Editing an antibody Fv against glutaredoxin

The target is glutaredoxin from a Deltaproteobacteria bacterium, its residues written without a prefix: MARVTMYTTTVCPFCMQAKRLLRERGISYEEINVETDASLRDEMISRAAGRRTVPQIFIDDAHVGGYVELRALADRGGLAHLP

The starting binder, numbered sequentially along its heavy (H:) and light (L:) chains: VH: QVQLQQSDAELVKPGASVKISCKASGYTFTFEFIHWVKQKPEQGLEWIGYIFPKNGNTKYNEKFKGKATLTADKSSSTAYMQLNSLTSEDSAVYFCKMFPPEYWGQGTTLTVSS VL: DIVMTQSQKFMSTSLGNRVSVTCKASQNVFNFLAWFQQKPGQSPKTLIYSATNRHSGVPDRFTGSGSGTDFTLTINNVQSEDLAEYFCQQYLSSPHTFGGGTKLEIK

Predicted starting complex, target first:
């Protein structure tokens, strides 16, 4: 089961980069597209401590941030234990 | 205006069970994880586990597997922790907290007499 | 389990001073580190999450720094209300673990 959750919209270059980063490392993720669902958008904003931009990326309960933060974490080996 | 209101202090006998409640208000209960933490003066803070009310998923500190059971009732916006087979080692203050963002309940003191 | 060590159990300072509370992780926890304040008889209050981000309503005299294994909470211009115990916690992996705490005393 995926431990990574990513909130996205349909046209989102940083979302595409984040997905590519995870796929290249063989890491499973759940995508939650918030484009047309206000409840899912509110969920993202709540979990991301008020951040309204996409992507927003989580490992279980822990907020990673957006693509920049995910890439920084990956570069430091922080994704090595994820299935 | 987020609030986590925990149930009142409990005085119980060894071998009993107790169920501590944590009622959430000021945010949407299904959006956030609820964590449980044990505090004893000499042992500090210990993480017990979490529940995600959206789907009921839990994760436990191995030390507390079999001791603690975490549940959530979406209709009442209340998380629960049941502690079983109580001993004097279970006497502590127990906190719920939401994460993220971080807000803590006021704590529930459990005293296991003997 | 990732062990979180706060080597100073007590610290003493004067009003207006700068103090640093340290926390060391036994393994790399990246930036998945939080700092809490607990006053006697009260629940903990979150000061810092993600190693450096101040929680809502926390004065900017509280600053978190570090990453990986070595972390510091710095309190600038110490006020009388800062008399408390301070804990770090890693939340990278289960079980989430806390430091043993540092009690700040004001002379």
């Amino acid at each position: 089961m995926a431990r990574v959750t990513m909130y996205t919209t349909t046209v989102c270059p940083f979302c595409m980069q984040a997905k590519r980063l995870l796929r290249e490392r063989g890491i499973s993720y759940e995508e939650i597209n918030v484009e047309t669902d206000a409840s899912l958008r509110d969920e993202m904003i709540s979990r991301a401590a008020g951040r309204r931009t996409v992507p927003q990326i989580f490992i279980d309960d822990a907020h990673v941030g957006g693509y920049v933060e995910l890439r920084a974490l990956a570069d430091r080996g922080g994704l090595a234990h994820l299935p | 205006q987020v609030q986590l209101q925990q149930s009142d202090a409990e005085l119980v006998k060894p071998g009993a069970s107790v169920k501590i409640s944590c009622k959430a208000s000021g945010y949407t209960f299904t959006f956030e994880f609820i964590h449980w933490v044990k505090q004893k003066p000499e042992q500090g803070l210990e993480w017990i586990g979490y529940i995600f009310p959206k789907n009921g998923n839990t994760k436990y500190n191995e030390k507390f597997k079999g001791k603690a059971t975490l549940t959530a009732d979406k209709s009442s916006s209340t998380a629960y922790m049941q502690l079983n087979s109580l001993t004097s080692e279970d006497s502590a203050v127990y906190f719920c907290k939401m994460f993220p963002p971080e807000y803590w309940g006021q704590g529930t003191t459990l005293t296991v007499s003997s | 389990d990732i062990v979180m060590t706060q080597s100073q159990k007590f610290m003493s300072t004067s009003l207006g001073n700068r103090v640093s509370v340290t926390c060391k992780a036994s393994q790399n926890v990246f930036n998945f580190l939080a700092w809490f304040q607990q006053k006697p008889g009260q629940s903990p209050k979150t000061l810092i999450y993600s190693a450096t981000n101040r929680h809502s309503g926390v004065p900017d005299r509280f600053t978190g720094s570090g990453s990986g294994t070595d972390f510091t909470l710095t309190i600038n211009n110490v006020q009388s209300e800062d008399l408390a115990e301070y804990f770090c916690q890693q939340y990278l992996s289960s079980p989430h673990t806390f430091g043993g705490g540092t009690k700040l005393e004001i002379k």

Every structure and binding outcome here comes from computation rather than experiment.

The first mutant carries H:E32→Q, H:K59→Y and L:F30→L. H:E32 hydrogen-bonds to S46 and the R47 backbone, H:K59 forms a salt bridge with D60 near R3, and L:F30 covers L73, R76, G77 and G78. What happens to binding?

Result: It probably deteriorates sharply. H:Q32 bonds to S46 but leaves R47, H:Y59 rests against R3, and L:L30 reaches only L73 and G78. The lost salt bridge and reduced coverage may both contribute.

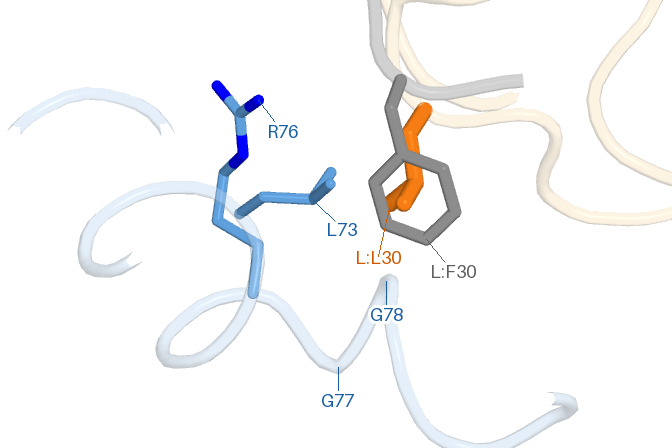
L:F30→L beside L73, R76, G77 and G78, with the old side chain gray, the new one orange and target residues blue. Only one of the repeated predictions is pictured each time, with dashes for its possible hydrogen bonds; the text counts only contacts that most of the models share.

Rate H:F33→L, H:F99→W and L:Y91→G as a change to the starting design. Both phenylalanines meet D61, H:F33 also meets D60, and L:Y91 lies against A62.

Result: Very harmful, most likely. The mutant cannot be placed reliably on the target. Changing side-chain sizes all around this loop may spoil the fit.

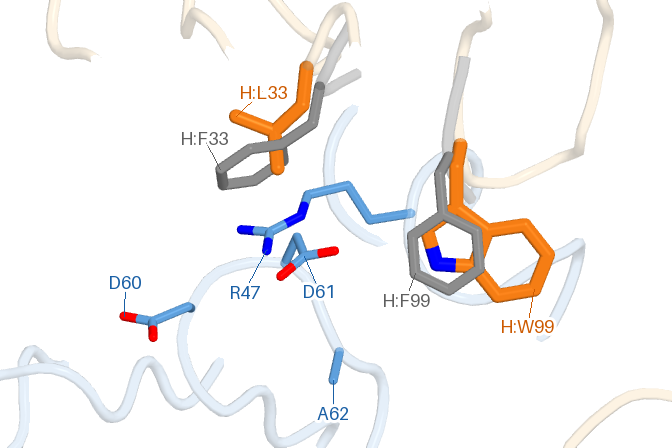
H:F33→L and H:F99→W near R47, D60, D61 and A62, laid onto the earlier pose.

H:F31 lies along D42, E43 and S46 on a target helix, H:E32 holds S46 and R47, and L:F32 touches A62 and L73. How does predicted affinity change with H:F31→K, H:E32→V and L:F32→Y?

Result: Predicted affinity falls steeply, with no dependable binding geometry. Valine's side chain cannot hydrogen-bond to S46, though any of these edits could be responsible.

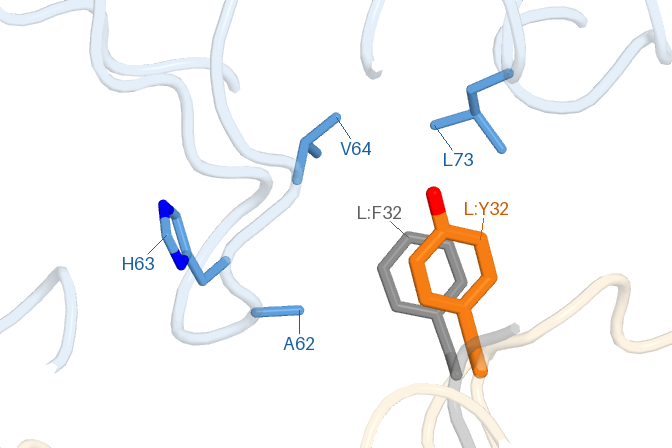
L:F32→Y near A62, H63, V64 and L73, laid onto the earlier pose.

How does a mutant with H:F52→Y, L:F30→V and L:Y49→F fare against the running best? H:F52 grazes R47, L:F30 spans L73 and R76 through G78, and the framework residue L:Y49 brushes A49.

Result: It is predicted to fare worse. H:Y52 gains a hydrogen bond to E43, but L:V30 keeps only L73, and L:F49 has no lasting contact. Valine is probably too small to cover the ring's patch.

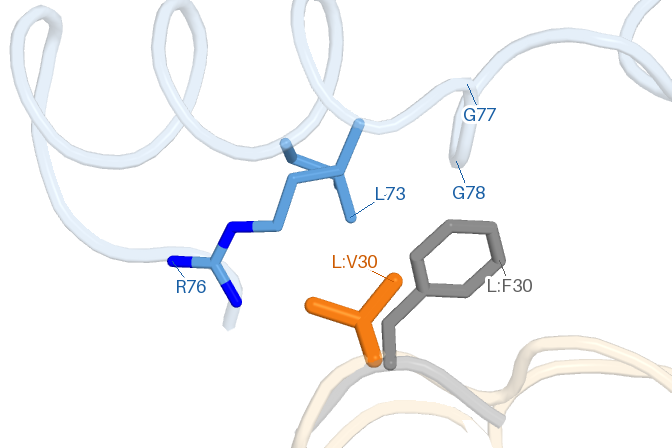
L:F30→V beside L73, R76, G77 and G78.

H:K54, in CDR-H2, forms a salt bridge with E43, while L:L92, in CDR-L3, makes no consistent contact. What happens if we go with H:K54→R and L:L92→F?

Result: Modelled binding improves, and this mutant becomes the running best. H:R54 keeps the bridge and adds L40, L:F92 reaches H81, and nearby H:F52 settles against E43. Both larger side chains seem to extend the interface, but their contributions cannot be separated.

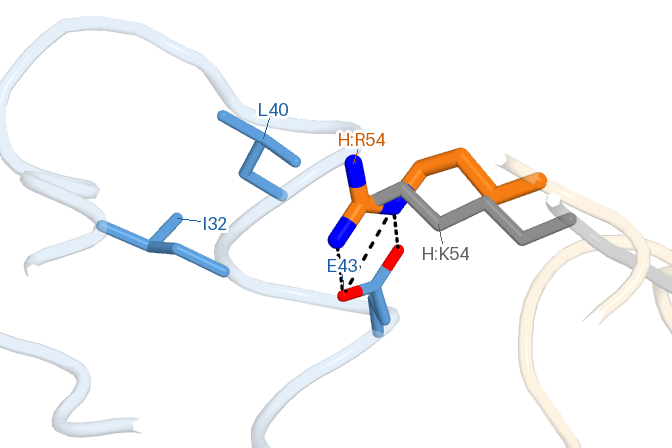
H:K54→R beside I32, L40 and E43.

Does binding survive H:Y50→W, L:F32→W and L:Y49→D intact? H:Y50 sits against D60 and D61, L:F32 meets A62 and L73, and L:Y49 skims A49.

Result: No, it is predicted to weaken greatly, and the model finds no convincing placement. The tryptophans may be too bulky for their sites.

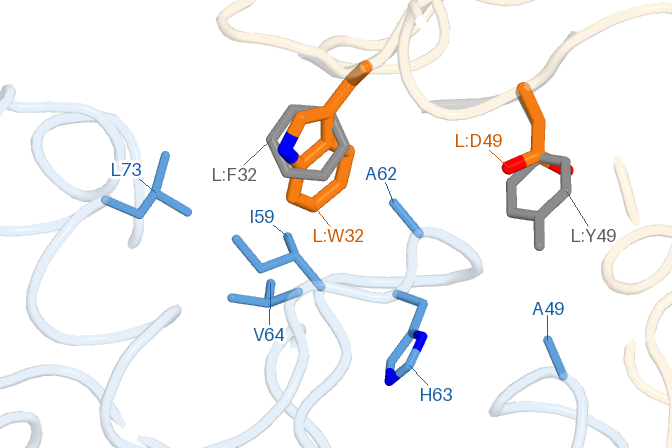
L:F32→W and L:Y49→D near A49, A62 and L73, laid onto the earlier pose.

What happens to binding when the binder carries H:F31→Q and L:Y49→L? H:F31 covers D42, E43 and S46, whereas L:Y49 hardly reaches A49.

Result: It probably deteriorates badly, and the arrangement of the complex becomes uncertain. Given its broader contact, the loss of the H:F31 ring is the likelier cause.

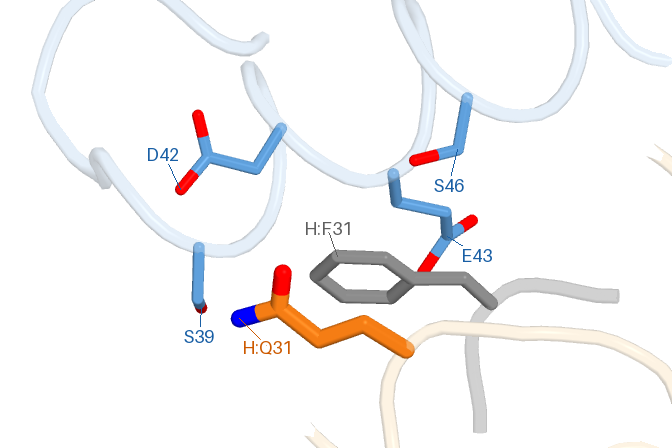
H:F31→Q beside S39, D42, E43 and S46.

H:R54 touches L40 and pairs with E43, and L:F92 leans on H81. Rate H:R54→G with L:F92→L.

Result: Most likely very harmful, with no trustworthy pose. L:92 is back to its starting leucine, and glycine cannot form the bridge that lysine and arginine both make. This suggests that a positive charge facing E43 matters.

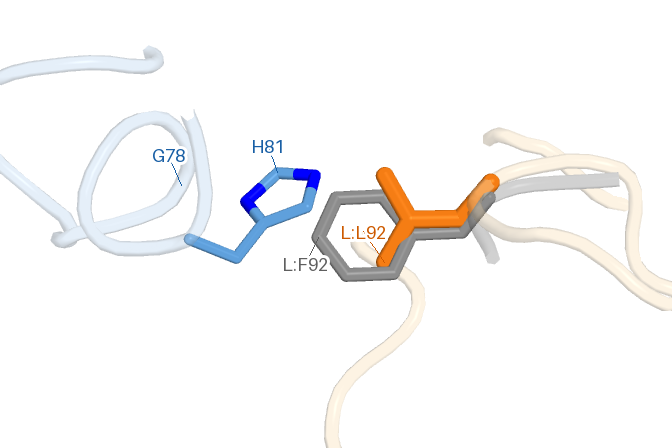
L:F92→L near G78 and H81, laid onto the earlier pose.

Describe the change in predicted affinity from H:F33→Y, H:Y50→R and H:R54→W. H:F33 contacts R47 and D61, H:Y50 contacts D60 and D61, and H:R54 meets L40 and E43.

Result: Predicted affinity drops a long way, and no clear docking emerges. Tryptophan cannot supply the charge for E43, and the other edits may crowd the acidic loop.

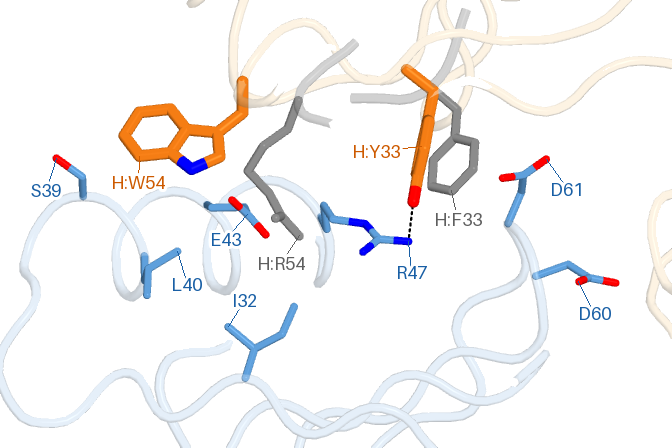
H:R54→W and H:F33→Y near L40, E43, R47, D60 and D61.

H:K59 now sits near the like-charged R3, L:F30 covers L73 and R76 through G78, and L:F32 touches A62 and L73. How does the H:K59→L, L:F30→M, L:F32→I mutant compare with the running best?

Result: It fares far worse in the prediction. H:L59 meets R3 without repulsion and L:F92 gains a backbone hydrogen bond to H81, but L:M30 only skims its patch and L:I32 loses steady contact. The CDR-L1 rings apparently fill this largely nonpolar surface better than aliphatic chains do.

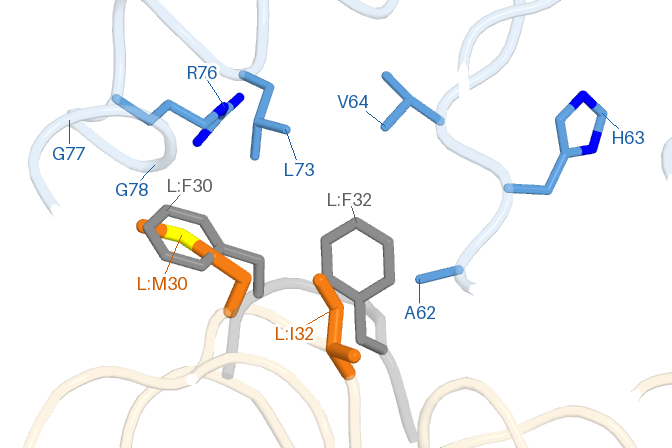
L:F30→M and L:F32→I beside A62, L73, R76, G77 and G78.

What if we go with H:F31→L, H:F99→I and H:P100→T? H:F31 rests on D42, E43 and S46. In CDR-H3, H:F99 now just grazes D61, and H:P100 brushes S46, R47 and D61.

Result: Binding is expected to get much weaker, and the mutant has no reliable position. Leucine lacks the flat face of H:F31, and removing proline may loosen CDR-H3.

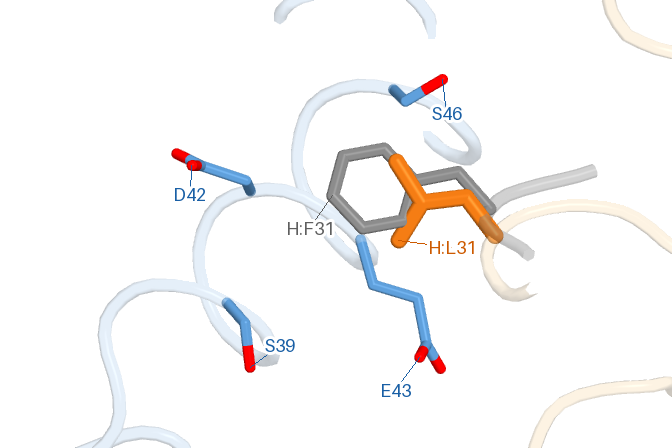
H:F31→L beside S39, D42, E43 and S46.

Does binding survive H:F31→H, H:E32→H and H:F99→G intact? H:F31 lies on D42, E43 and S46, H:E32 bonds to S46 and touches R47, and H:F99 only brushes D61.

Result: Yes, and it is predicted to improve, making this the running best. The histidines preserve their predecessors' contacts, and H:G99 stays marginal. H:P100 closes on D61, H:K59 meets R3, and L:F92 gains a backbone hydrogen bond to H81. Polar rings may suit this acidic helix, and glycine may let CDR-H3 settle, but no edit can be credited alone.

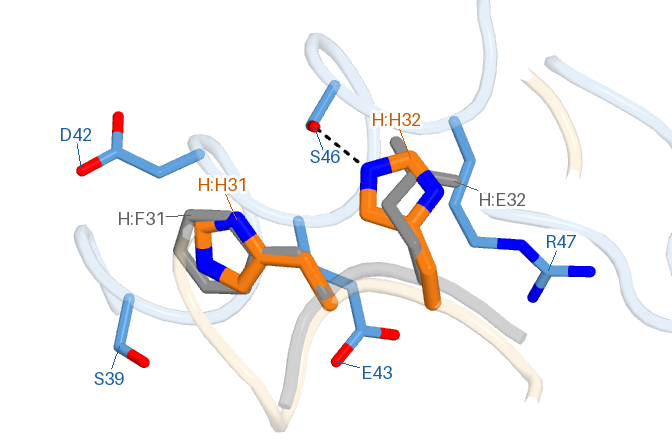
H:F31→H and H:E32→H beside D42, E43, S46 and R47.

H:Y50 now hydrogen-bonds to D60, H:N57 touches M1, and L:S94 grazes R3. What happens to binding with H:Y50→L, H:N57→H and L:S94→N?

Result: It probably deteriorates. H:L50 still touches D60 but cannot bond to it, and H:H57 keeps M1. L:N94 makes its own hydrogen bond to D60, which seemingly does not make up for the tyrosine.

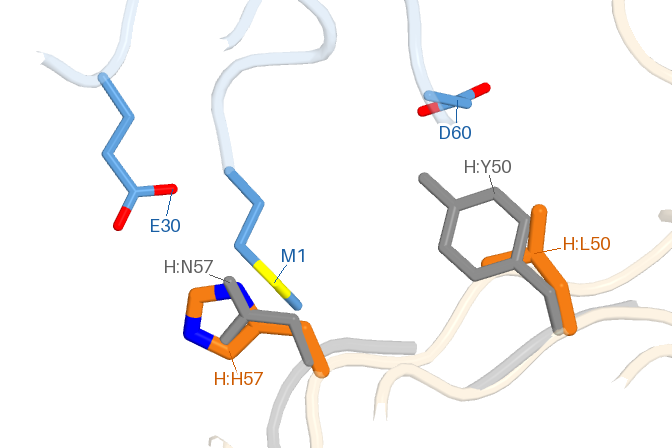
H:Y50→L and H:N57→H beside M1, E30 and D60.

Rate H:Y50→K with H:N57→I, where the tyrosine bonds to D60 and the asparagine meets M1.

Result: Highly harmful, most likely. H:K50 forms salt bridges with D60 and D61, yet H:I57 leaves M1, H:F33 leaves R47 and H:K59 leaves R3. Charge pairing may not repay the loss of the ring and these neighbouring contacts.

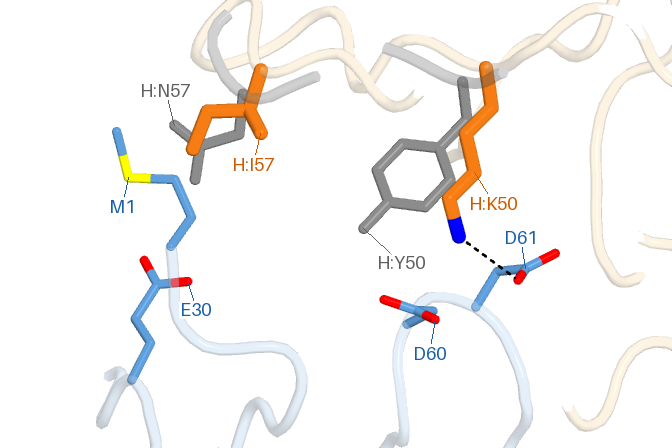
H:Y50→K and H:N57→I beside M1, E30, D60 and D61.

H:F33 spans R47, D60 and D61, L:Y91 touches A62, and L:S93 skims R3 and H81. How does predicted affinity respond to H:F33→S, L:Y91→F and L:S93→Y?

Result: Predicted affinity falls. H:S33 bonds to D61 but gives up R47 and D60, L:F91 keeps A62, and L:Y93 meets H81. L:F92 gains I59 and L73 but loses its bond to H81, while L:F32 leaves L73. The new contacts apparently fail to offset these losses.

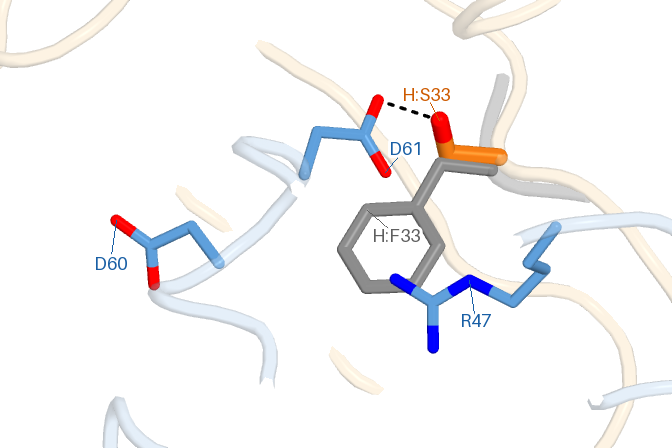
H:F33→S beside R47, D60 and D61.

The best design overall carries H:F31→H, H:E32→H, H:K54→R, H:F99→G and L:L92→F. It is predicted to bind far better than the start, with a confidently modelled interface.

Its sequence: VH: QVQLQQSDAELVKPGASVKISCKASGYTFTHHFIHWVKQKPEQGLEWIGYIFPRNGNTKYNEKFKGKATLTADKSSSTAYMQLNSLTSEDSAVYFCKMGPPEYWGQGTTLTVSS VL: DIVMTQSQKFMSTSLGNRVSVTCKASQNVFNFLAWFQQKPGQSPKTLIYSATNRHSGVPDRFTGSGSGTDFTLTINNVQSEDLAEYFCQQYFSSPHTFGGGTKLEIK

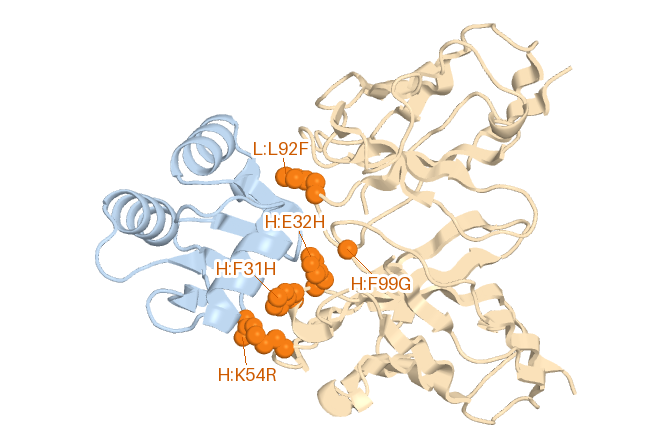
The whole final complex, with the target pale blue, the binder pale orange and side chains that differ from the start as orange spheres.

Along the target helix from L40 to R47, the predictions favor a ring at H:31, a hydrogen-bonding partner for S46 at H:32, and a long positive side chain at H:54 for E43. The best design uses histidine, histidine and arginine. At the D60 and D61 loop, they favor H:F33 with hydrogen bonds from H:H35 and H:Y50, beside a CDR-H3 bearing H:G99 and H:P100. Across A62, L73, R76, G78 and H81, they favor the aromatic rings of L:F30, L:F32, L:Y91 and L:F92.

Because edits come in groups, these preferences remain inferences. The predictions argue against aliphatic replacements for the contacting rings, enlarging L:F32, removing the charge at H:54, and trading H:Y50 for a positive residue just because acids lie nearby.